User: The target is the stage 0 sporulation protein A homolog from Youngiibacter, or possibly one domain of it: MKEQTIVIGHSSMSVIEKLRTSLERRGYRIYAFQSIEEVLRTARRVKPDIVIMPLEIGGSSTVATARVLESDFVTSVVFIVDQPEGPFRKTLETMNLYAYITFPMTLDSLYKTVELAVNTSRKILELKLKLLEVEKKLEGRITVEKAKGILMKEENMTEEEAFACLRKMAMDMCLPMEKAAKAVVSHGFRKE
The starting binder is a nanobody: QVQLVESGGGLVQAGGSLRLSCAASGSNFSRNSYGWYRQAPGKERELVAAITSDGSTKYADSVKGRFTISRDNAKNTVYLQMNSLKPEDTAVYYCNFRNGWSDDPDIIYLEYWGKGTPVTVSS

Backbone model:
């Protein structure tokens, strides 16, 4: 059974202990810190399911750290928000899927919100990684087709001959097929 | 982020008066509840007075009739007027902020605390 892990950041120890006590009772493993730097360092190390933190810790904004966490595919952030109206909503609209929580709330609502955030965060990060992989494969395929076109037209090869040529180049160079094709596109084909 | 700064403490003779102030920043002051707590050396922190966003108040029995909590939403400040002070009132007084006020044990809310202001009542 995979342990569900949460990193909490907040400048107030009373807030940290309230959240820790409530969430540990639900079986989450909690790491908590009063500095943005320790939150980021620990999130990169343990790769928690979510990070919970307010928009500011010690007068410093957490938004940039949240973007770094999402960009590195480490985890997603659930913000603690005192005032969900006005400028905060506009900030959320410019972000990917971040959740937020506002107190007071029932314990049941906190648990349901955290559970949903954990499950959603994992799914979104997984989908983003898959999308990046597909995009990389597509770029590679496009490059290979361009190189084949060059070989077919400029070296008077059949499609099979062009593909075999690129495959041999990749083997001789100890490179992926995509890299050999990129060389042809960038510098043209060179016999010997 | 909510910050609470207490002031107005000090040394006072028994029977005297003090007015404590708690300036709040970083939250919507008018929609939140505030309290004053105190902690004497070797004792647990205890509630002295509380005031909700709608102005409802509660007091510990030991201070009822002598202490008055009030709030000024324009200045984002909560006050504790302490009259007829006794040596037993000697303690560090703390301002407390909550995102609501409920007796329901199934309601979770966040609390914030000031650093405290000492009050000493001499005989």
């Amino acid at each position: 059974m995979k342990e569900q892990t949460i990193v909490i950041g907040h400048s107030s120890m009373s807030v940290i202990e309230k959240l820790r006590t409530s969430l540990e009772r639900r079986g989450y493993r909690i790491y908590a810190f009063q500095s943005i730097e320790e939150v980021l360092r620990t999130a990169r190390r343990v790769k928690p399911d979510i990070v919970i933190m307010p928009l500011e810790i010690g007068g410093s904004s957490t938004v940039a750290t949240a973007r770094v966490l999402e960009s590195d595919f480490v985890t997603s952030v659930v913000f603690i928000v005192d005032q969900p109206e006005g400028p905060f909503r506009k900030t959320l609209e410019t972000m990917n899927l971040y959740a937020y929580i506002t107190f007071p709330m029932t314990l049941d609502s906190l648990y349901k919100t955290v559970e949903l955030a954990v499950n959603t965060s994992r799914k979104i990060l997984e989908l983003k990684l898959k999308l990046l992989e597909v995009e990389k494969k597509l770029e590679g395929r496009i490059t290979v087709e361009k190189a084949k076109g060059i070989l077919m037209k400029e070296e008077n090869m059949t499609e099979e001959e062009a593909f075999a040529c690129l495959r041999k180049m990749a083997m001789d160079m100890c490179l992926p097929m995509e890299k050999a094709a990129k060389a042809v596109v960038s510098h043209g084909f060179r016999k010997e | 982020q909510v910050q609470l700064v207490e002031s107005g403490g000090g040394l006072v003779q028994a029977g005297g008066s003090l007015r404590l102030s708690c300036a709040a920043s970083g939250s919507n002051f008018s929609r939140n509840s505030y309290g004053w707590y105190r902690q004497a050396p070797g004792k647990e922190r205890e509630l002295v007075a509380a005031i909700t966003s709608d102005g409802s108040t509660k007091y510990a029995d030991s201070v009822k009739g002598r202490f008055t909590i009030s709030r000024d939403n324009a200045k984002n400040t909560v006050y504790l007027q302490m009259n007829s002070l006794k040596p037993e009132d000697t303690a560090v007084y703390y301002c407390n902020f909550r995102n609501g006020w409920s007796d329901d044990p199934d309601i979770i809310y966040l609390e914030y605390w000031g650093k405290g202001t000492p009050v000493t009542v001499s005989s």
Where do they meet?

Model: All structures and outcomes here are computed, not measured. Numbering runs sequentially along each chain. The nanobody's CDR3 loop lies across the target's Phe103 to Leu107 stretch and a helix bearing Ser14, Val15 and Lys18. Binder Gln1 hydrogen-bonds to target Ser11 and Gly58.

User: Any binding penalty from glycine 100 to serine with isoleucine 108 to serine?

Model: Yes, a large predicted penalty. In CDR3, Gly100 only grazes target Pro104, but Ile108 nestles among target Lys18, Phe103, Met105, Leu107 and Leu110. The mutant has no reliable pose. Small, polar serine probably suits that greasy pocket poorly, though either mutation could contribute.

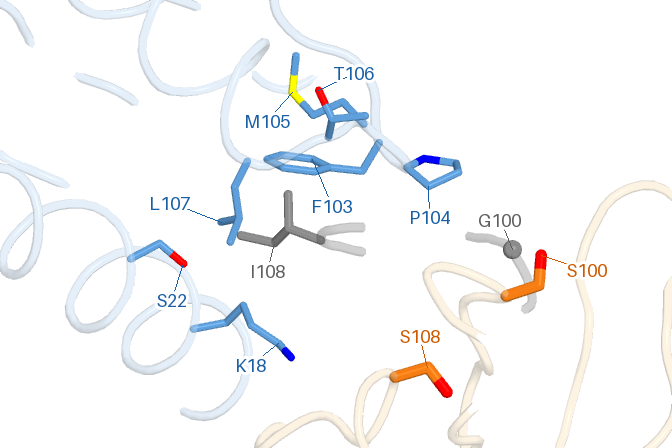
Ser108 and Ser100, overlaid on the earlier pose near target Phe103 and Pro104, with old side chains gray, new ones orange and target residues blue. These views use one predicted model apiece and draw its polar contacts as dashes; the text follows the consensus of the predictions, so the two can differ.

User: Does tyrosine 34 to phenylalanine, with isoleucine 107 to tyrosine and isoleucine 108 to leucine, strengthen binding?

Model: No, predicted binding gets weaker. Tyr34 in CDR1 has no lasting target contact, Ile107 rests on target Thr106, and Ile108 fills the pocket. The mutant's placement is uncertain, so contacts cannot identify the cause.

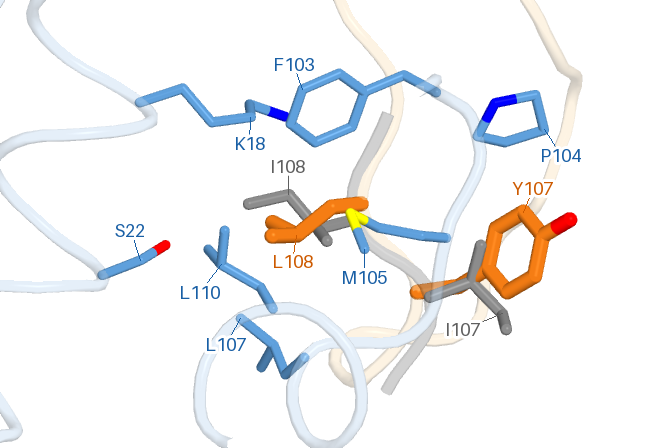
Leu108 and Tyr107 near target Phe103, Met105 and Leu107.

User: Is the isoleucine 108 to glycine mutant a stronger binder than the running best, or a weaker one?

Model: A much weaker one, as predicted, with no dependable pose. This lone mutation shows that position 108 matters. Glycine likely empties the pocket and loosens the backbone that hydrogen-bonds to target Met105.

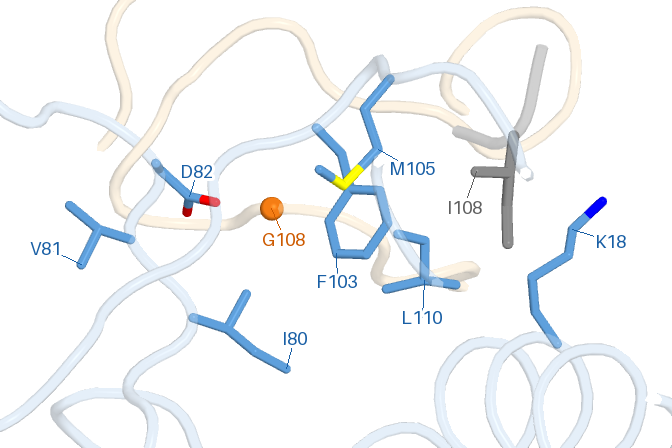
Gly108, overlaid on the earlier pose near target Phe103, Met105 and Leu110.

User: Consider serine 27 to histidine with glutamate 111 to lysine. Does that raise, lower or preserve binding?

Model: It lowers predicted binding sharply, leaving the pose unresolved. Ser27 in CDR1 skims target Asp82 and Gln83, while the Glu111 backbone bonds to target Ser14. A positive charge near target Lys18 may be unwelcome, but histidine could also be responsible.

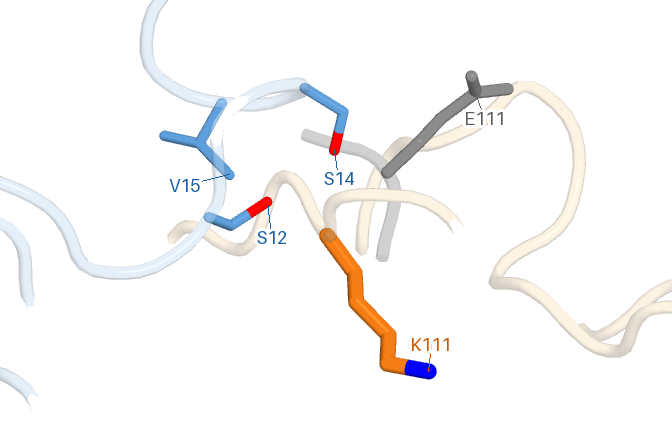
Lys111, overlaid on the earlier pose near target Ser12, Ser14 and Val15.

User: Is there a penalty for isoleucine 107 to methionine with isoleucine 108 to tyrosine?

Model: Yes, a heavy one is predicted, and no clear pose emerges. Tyrosine may be too bulky for the pocket Ile108 occupies, although the change beside target Thr106 clouds that inference.

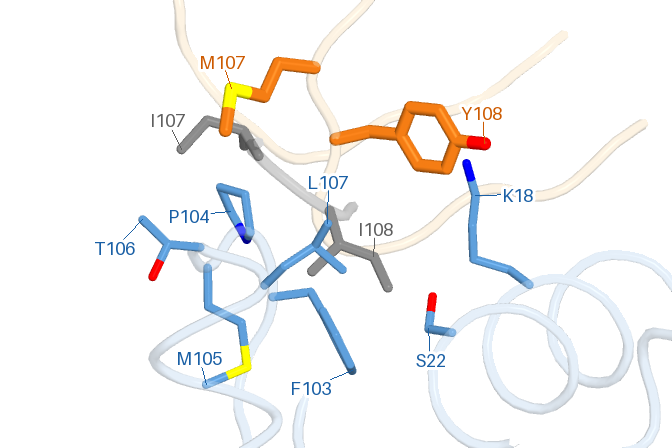
Tyr108 and Met107, overlaid on the earlier pose near target Phe103, Met105 and Thr106.

User: Does aspartate 106 to lysine with tyrosine 109 to tryptophan strengthen binding?

Model: Yes, it strengthens predicted binding, and both join the running best. Lys106 keeps the backbone hydrogen bond to target Leu107. Tyr109 only brushes the target, whereas Trp109 bonds through its backbone to target Lys18. Binder Gln1 and Asn99 lose contacts with target Gly58 and Phe103, respectively. Tryptophan may seat the loop better, but the credit cannot be divided.

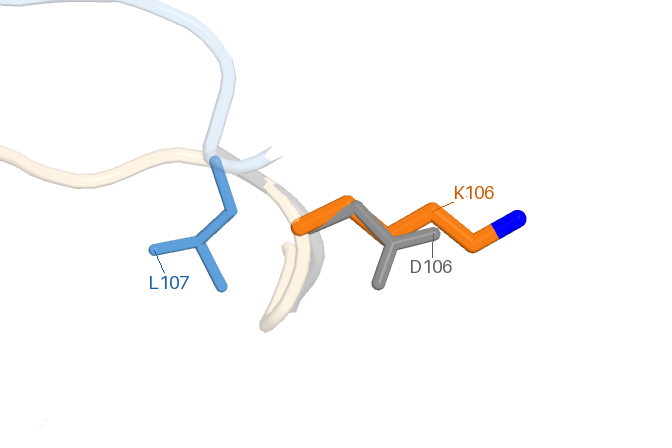
Lys106 beside target Leu107.

User: Stronger or weaker with glycine 100 to leucine, tryptophan 109 to glutamine and leucine 110 to valine?

Model: Far weaker in the prediction, without a trustworthy pose. Binder Leu110 lies against target Val15 and Phe103, which shorter valine may struggle to reach. Losing tryptophan or crowding target Pro104 with Leu100 could also hurt.

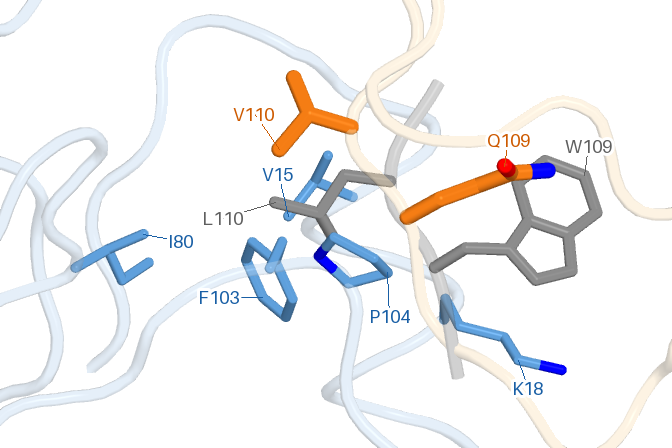
Val110 and Gln109 near target Val15, Lys18 and Phe103.

User: Consider phenylalanine 29 to asparagine with glutamate 111 to proline. What happens to binding?

Model: Predicted binding rises, and both are kept. Phe29 in CDR1 has no stable contact, but Asn29 hydrogen-bonds to the backbone of target Phe103. Pro111 retains the bond to target Ser14 and adds packing against Ser14, Val15 and Lys18. Either the polar amide or the rigid ring could account for the gain.

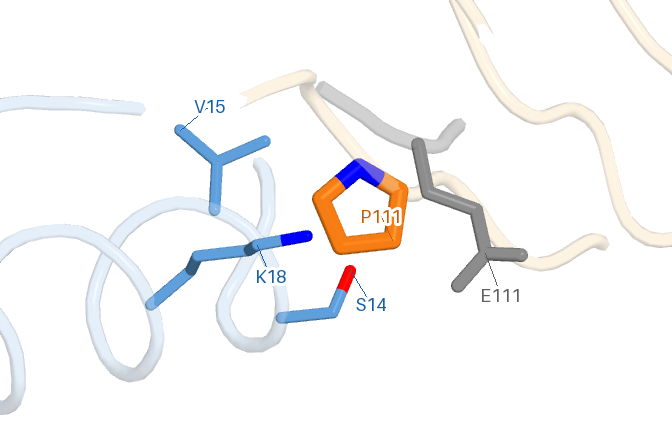
Pro111 beside target Ser14, Val15 and Lys18.

User: Any penalty from isoleucine 107 to glutamate?

Model: None; it's a predicted bonus, and Glu107 is carried forward. Ile107 by now touches target Met105 and Thr106, and glutamate extends that to Pro104. In CDR1, Ser27 gains a hydrogen bond to target Asp82, and Asn28 gains bonds to target Asp82 and Gln83. Glutamate forms no salt bridge, so better overall seating may be the benefit.

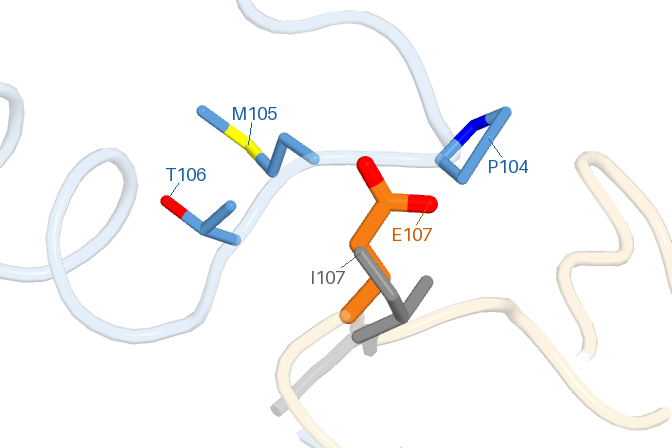
Glu107 beside target Pro104, Met105 and Thr106.

User: Does asparagine 29 to arginine strengthen binding?

Model: No, modelled binding gets much weaker. Arg29 still bonds to the target's Phe103 backbone and adds a bond to the Asp82 backbone. But Asn29's packing on target Asp82 goes, as do bonds to it from binder Ser27 and Asn28, and Gln1's bond to target Gly58. The long side chain apparently unsettles its neighbors.

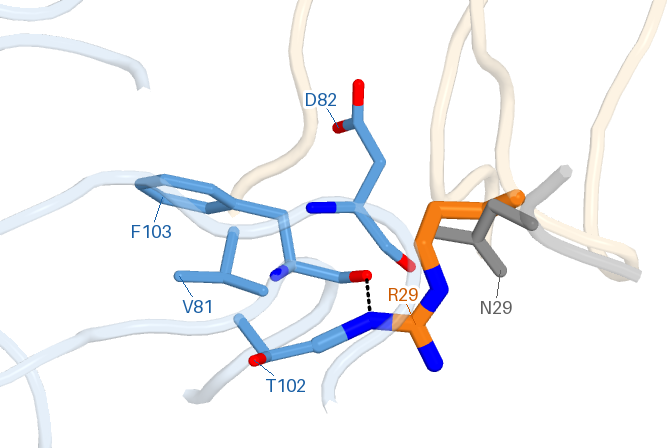
Arg29 near target Asp82 and Phe103.

User: Is asparagine 28 to leucine with lysine 106 to histidine a stronger or weaker binder?

Model: A weaker one, by prediction. Leu28 keeps the backbone bond to target Gln83 but loses the one to Asp82. His106 loses the backbone bond to target Leu107, and Pro111 its bond to target Ser14. New contacts, including binder Gln1 with target His10, seemingly fail to compensate.

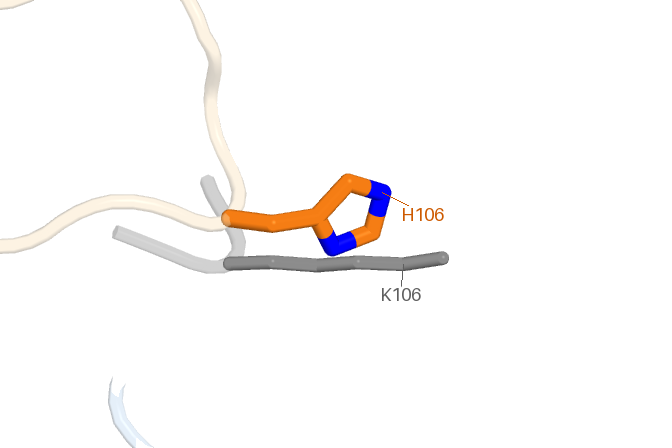
His106, with no target residue near enough to draw.

User: Consider asparagine 29 to leucine with isoleucine 108 to valine. Is binding raised, lowered or preserved?

Model: Greatly lowered in the prediction, and the binder sits differently. Leucine's side chain cannot hydrogen-bond, and position 29 loses its hold on target Asp82 and Phe103. Val108 touches only target Pro104 and Met105, without the backbone bond. Two anchors seem to fail together.

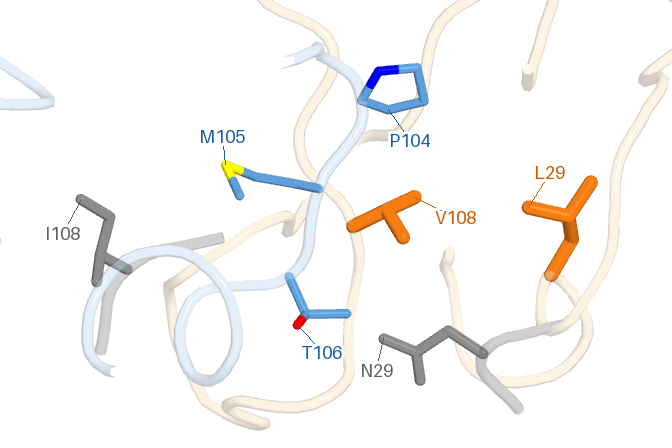
Val108 and Leu29, with the old binder overlaid on the new pose, and target Pro104, Met105 and Thr106.

User: Any penalty from asparagine 99 to methionine with isoleucine 108 to leucine?

Model: Yes, a large predicted one. Asn99 in CDR3 now hydrogen-bonds to target Asp82, whereas Met99 merely presses against it. Leu108 keeps target Phe103, Leu107 and the Met105 backbone bond, but loses packing on Lys18 and Met105. A greasy side chain against a carboxylate may be costly, though neither mutation is isolated.

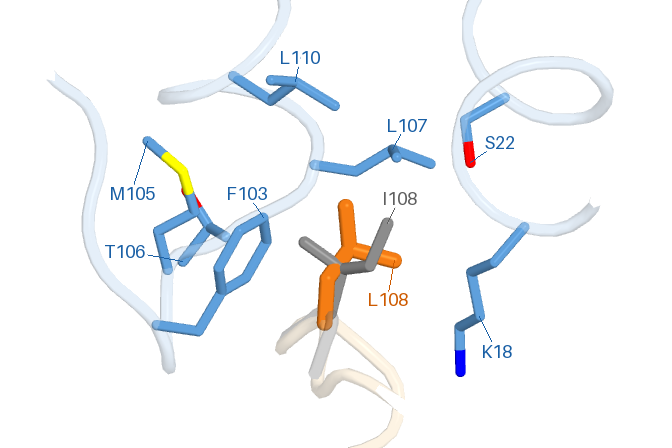
Leu108 near target Phe103, Met105 and Leu107.

User: Does tyrosine 34 to phenylalanine, with asparagine 99 to serine and isoleucine 108 to leucine, strengthen binding?

Model: Yes, predicted binding strengthens, and all three are kept. Phe34 stays off the target, and Ser99 gives up target Asp82 and only grazes Phe103. Leu108 contacts target Phe103, Thr106, Leu107 and Leu110, keeping the Met105 backbone bond. Binder Val2 now meets target Asp82, while CDR1 trades bonds to target Asp82 and Gln83 for one from Asn28 to the target's Glu85 backbone. Leucine can evidently fit, so its earlier setbacks probably depend on the accompanying residues.

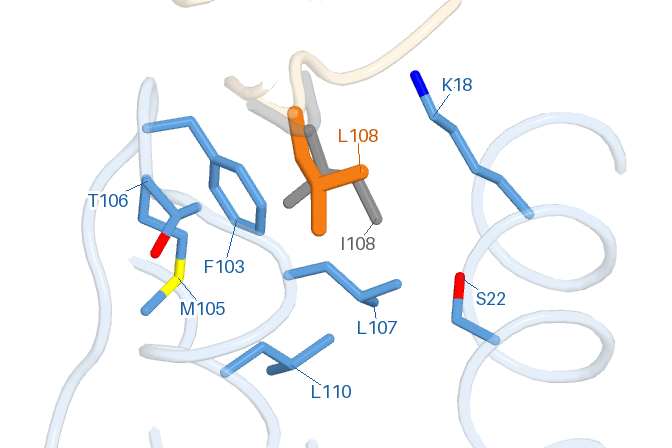
Leu108 near target Phe103, Thr106, Leu107 and Leu110.

User: Stronger or weaker with glycine 26 to aspartate and glutamate 107 to glutamine?

Model: Weaker, as computed. Gly26 in CDR1 only skims the target, but Asp26 brings negative charge close to target Glu56. Binder Val2 loses target Asp82, and Asn28 loses target Glu85. Gln107 keeps its packing and adds a bond to the target's Met105 backbone, so repulsion is the likelier, though unproven, cause.

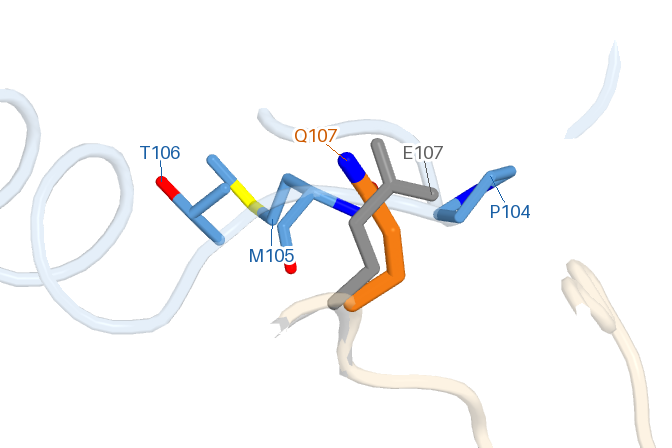
Gln107 beside target Pro104, Met105 and Thr106.

User: Which design is best overall?

Model: The one carrying Asn29, Phe34, Ser99, Lys106, Glu107, Leu108, Trp109 and Pro111. Its modelled interface is confident, and its predicted binding is far better than the start's: QVQLVESGGGLVQAGGSLRLSCAASGSNNSRNSFGWYRQAPGKERELVAAITSDGSTKYADSVKGRFTISRDNAKNTVYLQMNSLKPEDTAVYYCNFRSGWSDDPKELWLPYWGKGTPVTVSS

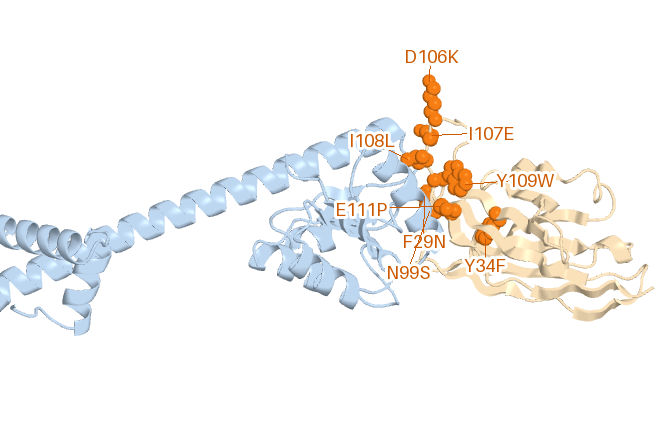
The final complex, with the target pale blue, the binder pale orange and side chains that differ from the start as orange spheres.

User: What does this target want from a binder?

Model: The predictions favor isoleucine or, in the right context, leucine at binder position 108, filling the pocket around target Phe103 and Leu107 while the backbone pairs with target Met105. Binder Leu110, Pro111 and Tyr112 cover target Val15 and its surroundings, Trp109 bonds to target Lys18, and Glu107 lies along target Pro104 and Met105. Compact, polar asparagine at binder position 29 reaches the target's Phe103 backbone, and small polar residues suit position 99.

The clearest things to avoid are glycine at 108 and arginine at 29. Combined mutations also caution against serine, valine or tyrosine at 108, leucine at 29, methionine at 99, lysine at 111, and negative charge near target Glu56.